# A nanobody interface with a coiled-coil-helix-coiled-coil-helix protein

The target is coiled-coil-helix-coiled-coil-helix domain-containing protein 7, from Arthropoda.

Target sequence: MSVTRESLRNSKELENNPCLKEQKLSFKCLDHNAYDAEKCEVFFQNYKNCKDFWSKVQKDRRRAGKTPLLPPLSERDAIKAEYMKTKPNQ

Starting nanobody, numbered sequentially along the chain: QVQLQESGGGLVQAGGSLRLSCAVSGSGILIIEMDWYRQAPGKQRELVASLDIFGSTNYADSVKGRFTITRDNAKNTVYLQMNSLKPEDTAVYYCHADLILRGRGGFLYDYWGQGTQVTVSS

A model of the two together, with the target as the first chain:
Amino acid sequence: MSVTRESLRNSKELENNPCLKEQKLSFKCLDHNAYDAEKCEVFFQNYKNCKDFWSKVQKDRRRAGKTPLLPPLSERDAIKAEYMKTKPNQ
Amino acid sequence: QVQLQESGGGLVQAGGSLRLSCAVSGSGILIIEMDWYRQAPGKQRELVASLDIFGSTNYADSVKGRFTITRDNAKNTVYLQMNSLKPEDTAVYYCHADLILRGRGGFLYDYWGQGTQVTVSS
């Protein structure tokens, strides 16, 4: 099953882990490559970048007094799009 | 900008064949998975076929043995060969891709094409 379809099927897990797809992709790469981590570095970096992004979003929301700190699923696509408008330097 | 463009749809008689193409354009793209979905009038969109970066494929039970998904990595193009077509295969067919964009953070992004109509007459 694709990482995207599996992640959508598990919406409760996705609500609490905004990097679920990126995490599962990393594991799928390891399974495919007999756990040779060097072949999967791009997927590990992708997962790390995802975690760093949402960590920053939660930090910004805390400073702004927003709740919940991790945005609900319905807001996440818009927040990602906004990030892309403002990020190349930070 | 990433764009997915389907082509190859049309009208065909039952028992006939069609080949759909989906070309992915954009720079800095690593395609993780390419999918074909279809949606018939009054029905929910359904997965027809998928092909991931590791070569794994998946097919809906209704199309197994009749449809084949392949790709040309040099052209960033995925194909759906549809053989032994039935009136029940009539739908708008959509290309979908999961991909990583270099320089755009660490996300999987997903993109949809605009769809191509396949009509199978009996």

All structures and binding outcomes here are computed predictions, and none comes from an experiment.

## CDR2 and CDR3 against the helices

The Phe54Asn/Gly105Gln mutant is predicted to be severely damaging, so the starting nanobody remains the baseline. Binder Phe54 rests against target Lys28, Cys29, His32 and Phe43, while Gly105 only grazes target Asn49. The mutant cannot be placed reliably, plausibly because a small amide cannot replace the ring on this largely nonpolar surface.

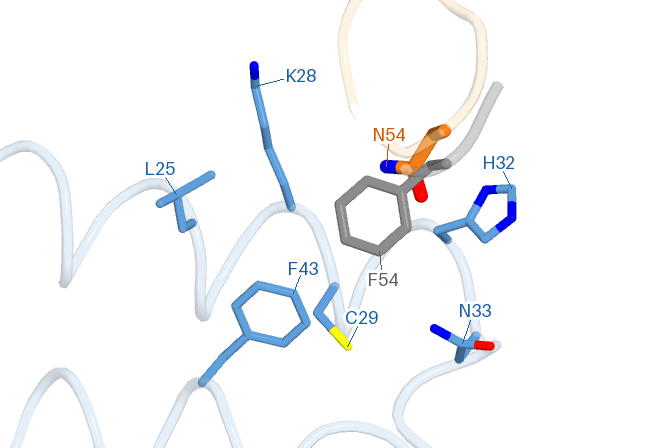
Phe54Asn near target Lys28, Cys29, His32 and Phe43, with the old side chain gray, the new one orange and target residues blue. These views use one predicted model apiece and draw its polar contacts as dashes; some don't hold up in repeat predictions, and the text doesn't count them.

Ser50Tyr/Ile100Leu is predicted to be harmless but offers no gain, and is not kept. Tyr50 trades serine's hydrogen bond to target Arg5 for one to the target's Ser2 backbone and leans on both residues, while binder Tyr37 now bonds to Arg5. Leu100 covers target Phe43 and Asn46 just as its isomer did.

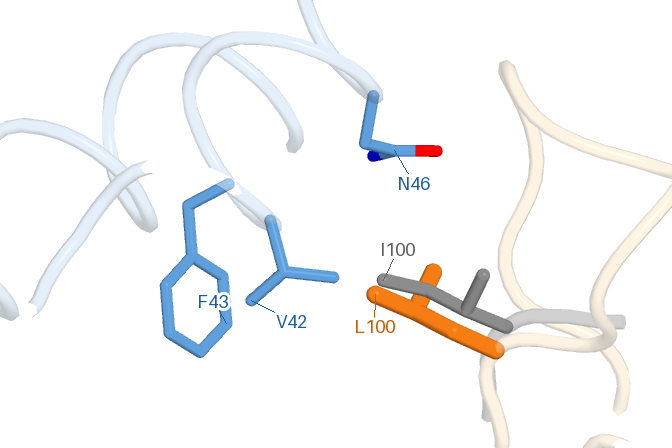
Ile100Leu beside target Val42, Phe43 and Asn46.

With Leu99Pro/Gly106Asp/Phe107Leu, expected affinity is about unchanged, and the baseline stays. The nanobody adopts a different pose. Leu107 retains target Phe53 but loses phenylalanine's contacts with Lys80 and Met84 and its backbone bond to Asn46. Asp106 only skims target Lys87, and binder position 99 stays off the target. The contacts do not show what offsets the losses.

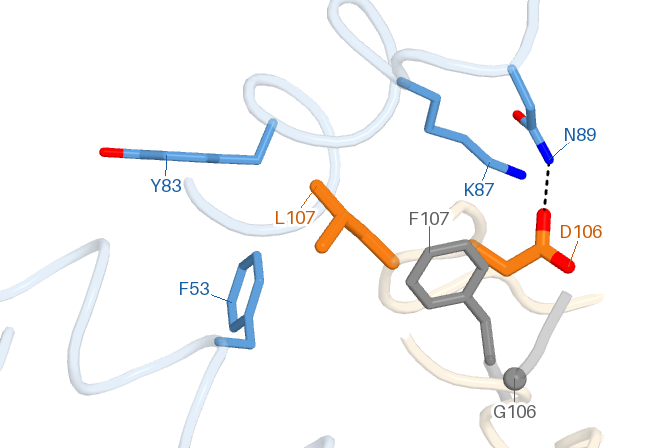
Phe107Leu and Gly106Asp near target Phe53, Tyr83 and Lys87, with the old binder overlaid on the new pose.

## The basic patch: target Arg5, Lys21 and Lys28

Glu33Gly/Asp35Phe is expected to reduce affinity and is discarded. Both binder acids form salt bridges with target Arg5, and Glu33 also hydrogen-bonds to target Ser2. Neither replacement makes lasting contact, so the loss of charge pairing is the likely cost.

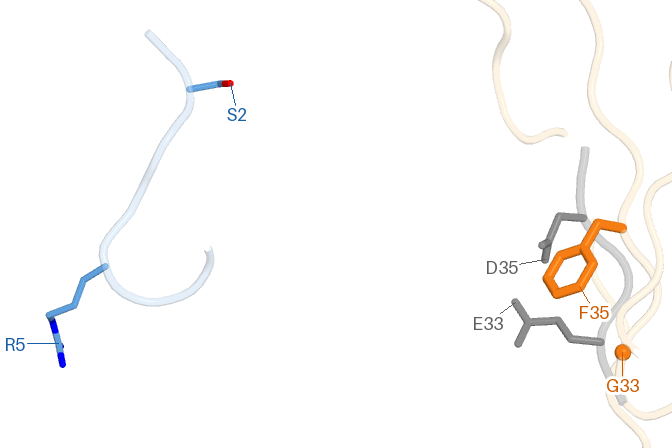
Glu33Gly and Asp35Phe beside target Ser2 and Arg5.

Ser56Asp/Gly106Tyr is predicted to be helpful and becomes the baseline. Asp56 forms a salt bridge with target Lys28 where serine had no steady partner. Tyr106 replaces glycine's glancing contacts, lying against target Val42 and Gln45 and bonding to Asn46 through its backbone. As the pose shifts, binder Glu33 pairs with target Lys21, and binder Phe107 loses target Asn46 and Lys80. Either mutation could supply the gain.

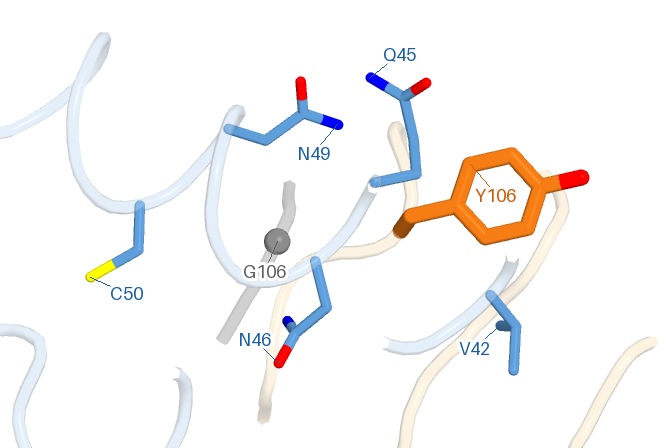
Gly106Tyr among target Val42, Gln45, Asn46 and Asn49.

Asp52His/Arg104Glu is expected to be a weaker binder and is set aside. His52 still touches target Lys28 but lacks aspartate's salt bridge, and in the shifted pose binder Glu33 lets go of target Lys21. Arg104 had only brushed target Met84 and Lys87, and Glu104 finds no partner. The lost ion pairs seem the likelier cause.

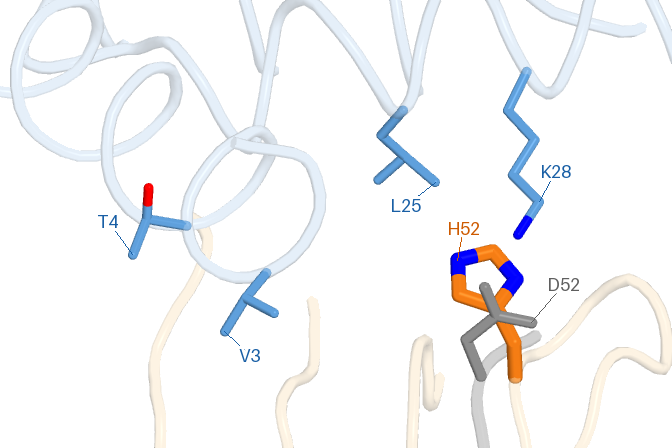
Asp52His near target Leu25 and Lys28.

The prediction for Glu33Asp/Asp52Thr/Asp98Ser is harmful, leaving the baseline in place. The shorter Asp33 keeps target Lys21 but no longer reaches Thr4 or Arg5. Thr52 gives up the bridge to target Lys28, and Ser98 offers only a hydrogen bond to target Lys21 in place of bridges to it and Arg5. Neutral hydroxyls appear to be poor substitutes for carboxylates here.

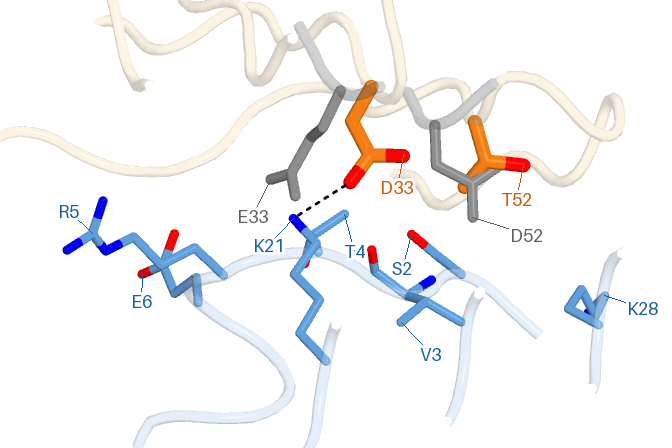
Glu33Asp and Asp52Thr near target Thr4, Arg5, Lys21 and Lys28.

Phe54Asp/Gly103Arg is expected to lower affinity and is dropped. Asp54 gains a salt bridge to target Lys28 and a hydrogen bond to His32, but abandons Cys29 and Phe43. Binder position 103 remains peripheral. The polar bonds may preserve the pose without repaying the ring's nonpolar contact.

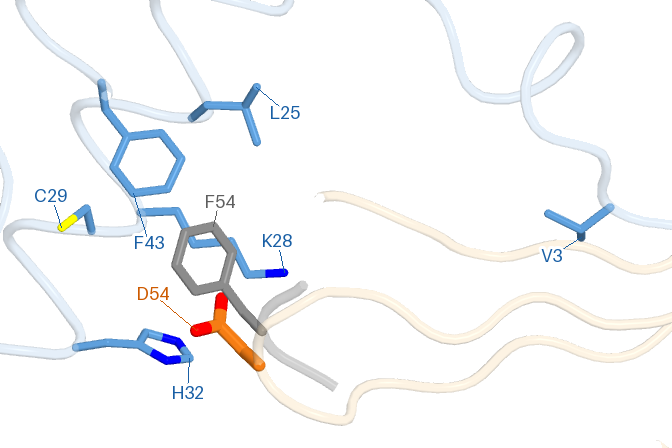
Phe54Asp facing target Lys28, Cys29, His32 and Phe43.

## CDR3 and the surface around target Asn46

Arg104Pro/Tyr106Ser is predicted to be tolerated, without displacing the baseline. Pro104 loses only arginine's faint contacts. Ser106 leaves target Val42, Gln45 and Asn46 to hydrogen-bond with Asn49, while binder Phe107 gains target Cys50 and Lys80. The tyrosine ring thus seems replaceable.

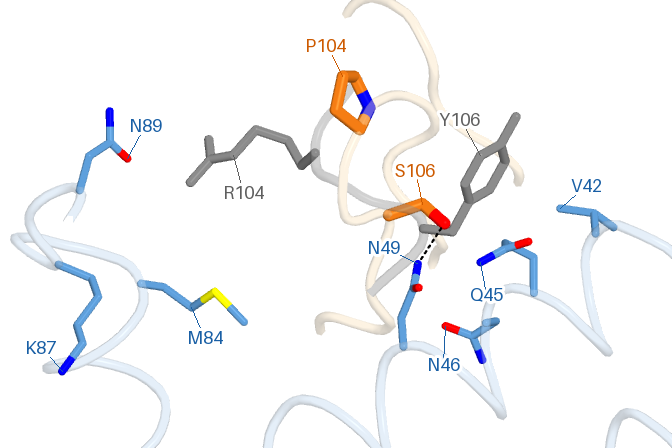
Tyr106Ser and Arg104Pro near target Val42, Gln45, Asn46, Asn49 and Lys87.

For Tyr106Arg/Leu108Phe, the expectation is a weaker binder, and neither mutation is kept. Arg106 hardly engages the surface that tyrosine covered and loses the backbone bond to target Asn46. Phe108 keeps leucine's contacts with target Lys21, Glu22 and Lys80 and adds Leu25, yet binder Glu33 loses its bridge to Lys21. The lost polar bonds may outweigh the extra packing.

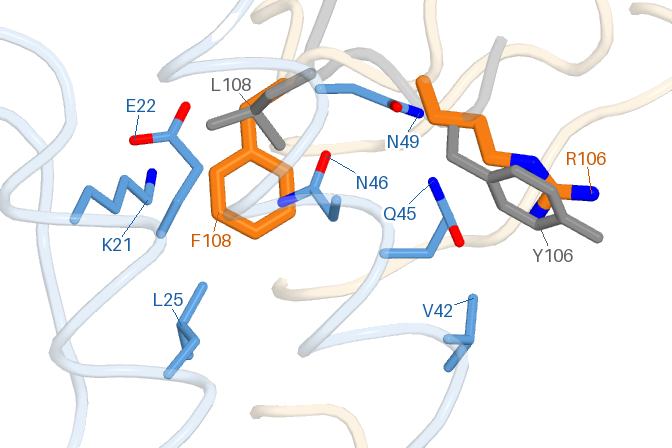
Leu108Phe and Tyr106Arg near target Lys21, Glu22, Leu25, Val42 and Asn46.

## The acidic positions and CDR3 packing

Glu33Asp/Asp56Trp/Asp98Glu is predicted to be highly damaging and is not carried forward. Trp56 forfeits the bridge to target Lys28 and makes no lasting contact in return. Asp33 and Glu98 both pair with target Lys21 but release Arg5. This suggests that the reach of an acid matters as well as its charge, although the mutations' shares cannot be separated.

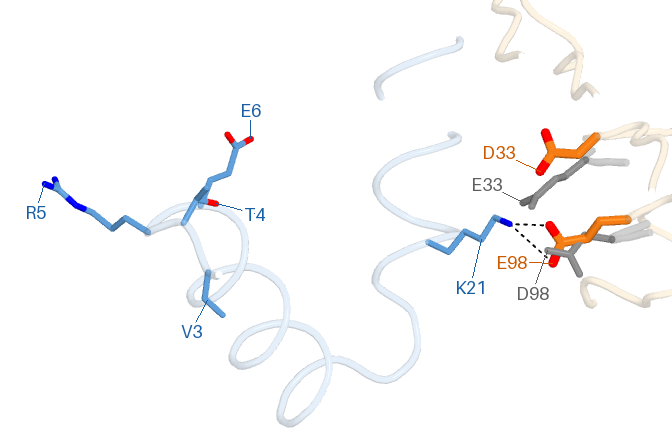
Glu33Asp and Asp98Glu near target Thr4, Arg5 and Lys21.

Ile100Met/Arg104Pro/Phe107Leu is expected to enhance affinity and becomes the baseline. In a shifted pose, the flexible Met100 reaches target Phe43 as well as Asn46, and the Pro104 backbone bonds to target Lys87. Leu107 keeps target Asn49 and Phe53 while exchanging Met84 for Lys80 and Tyr83. Binder Leu101 takes over Met84, and binder Tyr109 bonds to the Lys80 backbone. Pro104 and Leu107 each appeared in neutral mutants earlier, so the benefit may come from Met100 or from the combination.

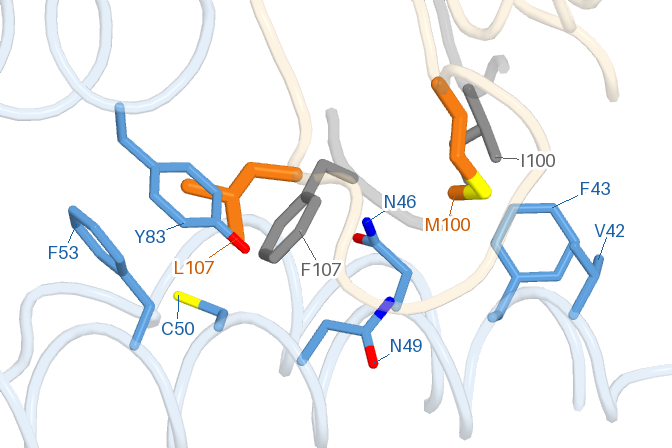
Phe107Leu and Ile100Met among target Phe43, Asn46, Asn49, Phe53 and Tyr83.

## The Phe43 surface and the CDR3 backbone

Phe54Ala/Gly105Leu is expected to be a far weaker binder, and the baseline stands. The mutations remove the ring lying against target Lys28, Cys29, His32 and Phe43, and enlarge a glycine whose backbone bonds to target Tyr83. No reliable pose emerges. A methyl group is probably too small to fill the ring's place.

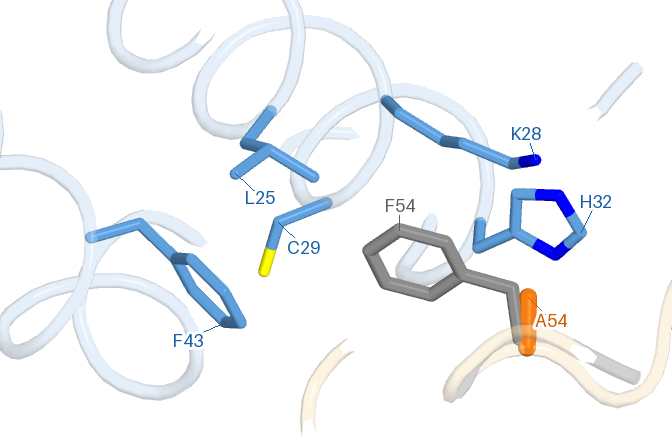
Phe54Ala facing target Lys28, Cys29, His32 and Phe43.

Leu99Val/Tyr106Gly is predicted to be advantageous and is adopted as the baseline. Neither residue at binder position 99 holds the target. Gly106 gives up tyrosine's contact with target Lys87 but keeps the backbone bond to Asn49. Binder Asp110 also no longer sits close to target Asp77, and relief of that repulsion may explain the gain.

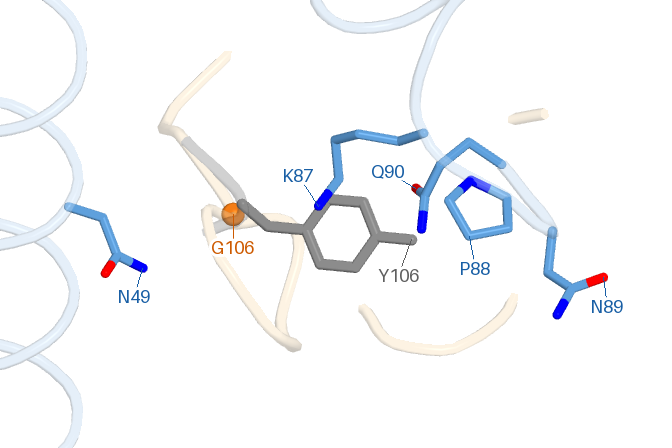
Tyr106Gly near target Asn49 and Lys87.

Asp52Glu/Gly105Leu is predicted to be harmless, with no gain to change the baseline. Glu52 preserves the bridge to target Lys28 and adds contact with Val3 and Thr4, while binder residues 104 and 105 lose their backbone bonds to target Lys87 and Tyr83. That Leu105 is tolerated here points to Phe54Ala as the main liability in their shared mutant.

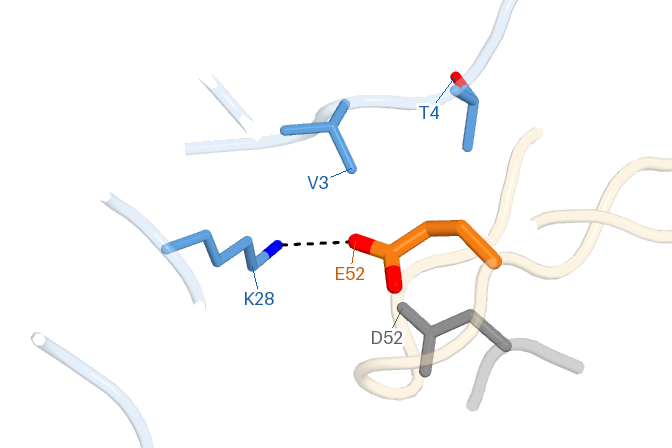
Asp52Glu beside target Val3, Thr4 and Lys28.

Val99Pro/Met100Ile is expected to reduce affinity sharply and is not retained. Ile100 keeps target Val42 and Asn46 but loses Phe43, and Pro99, like valine, stays off the target. The pose shifts: binder Leu101 gains backbone bonds, but those from residues 104, 105 and 106 to target Lys87, Tyr83 and Asn49 disappear. Pro99 and Ile100 were each tolerated earlier, so they probably conflict with this particular loop arrangement.

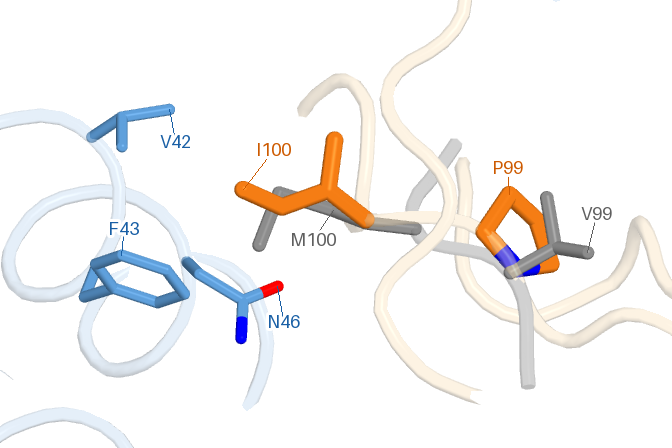
Met100Ile and Val99Pro near target Val42, Phe43 and Asn46.

## The interface as a whole

The best design carries Ser56Asp/Leu99Val/Ile100Met/Arg104Pro/Phe107Leu. It has a confidently modelled interface and is predicted to bind far more strongly than the starting nanobody.

Final sequence: QVQLQESGGGLVQAGGSLRLSCAVSGSGILIIEMDWYRQAPGKQRELVASLDIFGDTNYADSVKGRFTITRDNAKNTVYLQMNSLKPEDTAVYYCHADVMLRGPGGLLYDYWGQGTQVTVSS

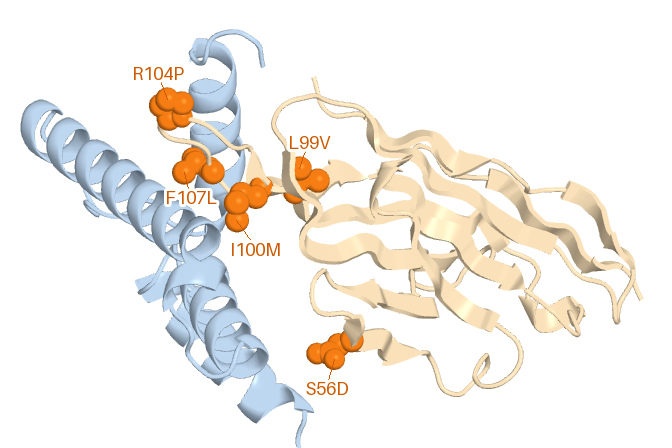
The final complex, with the target pale blue, the binder pale orange and side chains that differ from the start as orange spheres.

The predictions favor an aromatic ring at binder position 54, against target Lys28, Cys29, His32 and Phe43, and acids at positions 52 and 56 for target Lys28 and at 98 for target Lys21. In CDR3 they favor methionine at 100 across target Val42, Phe43 and Asn46, and leucines at 101, 107 and 108 against target Met84, Phe53 and Lys21/Glu22, respectively. A Pro-Gly-Gly stretch at binder 104–106 offers backbone hydrogen bonds to target Lys87, Tyr83 and Asn49.

Judging from mutations made in combination, the changes to avoid are a small or polar residue at binder position 54, removal of the acids facing the basic patch, and proline at 99 with isoleucine at 100 in the final loop. Keeping binder Asp110 away from target Asp77 also appears favorable.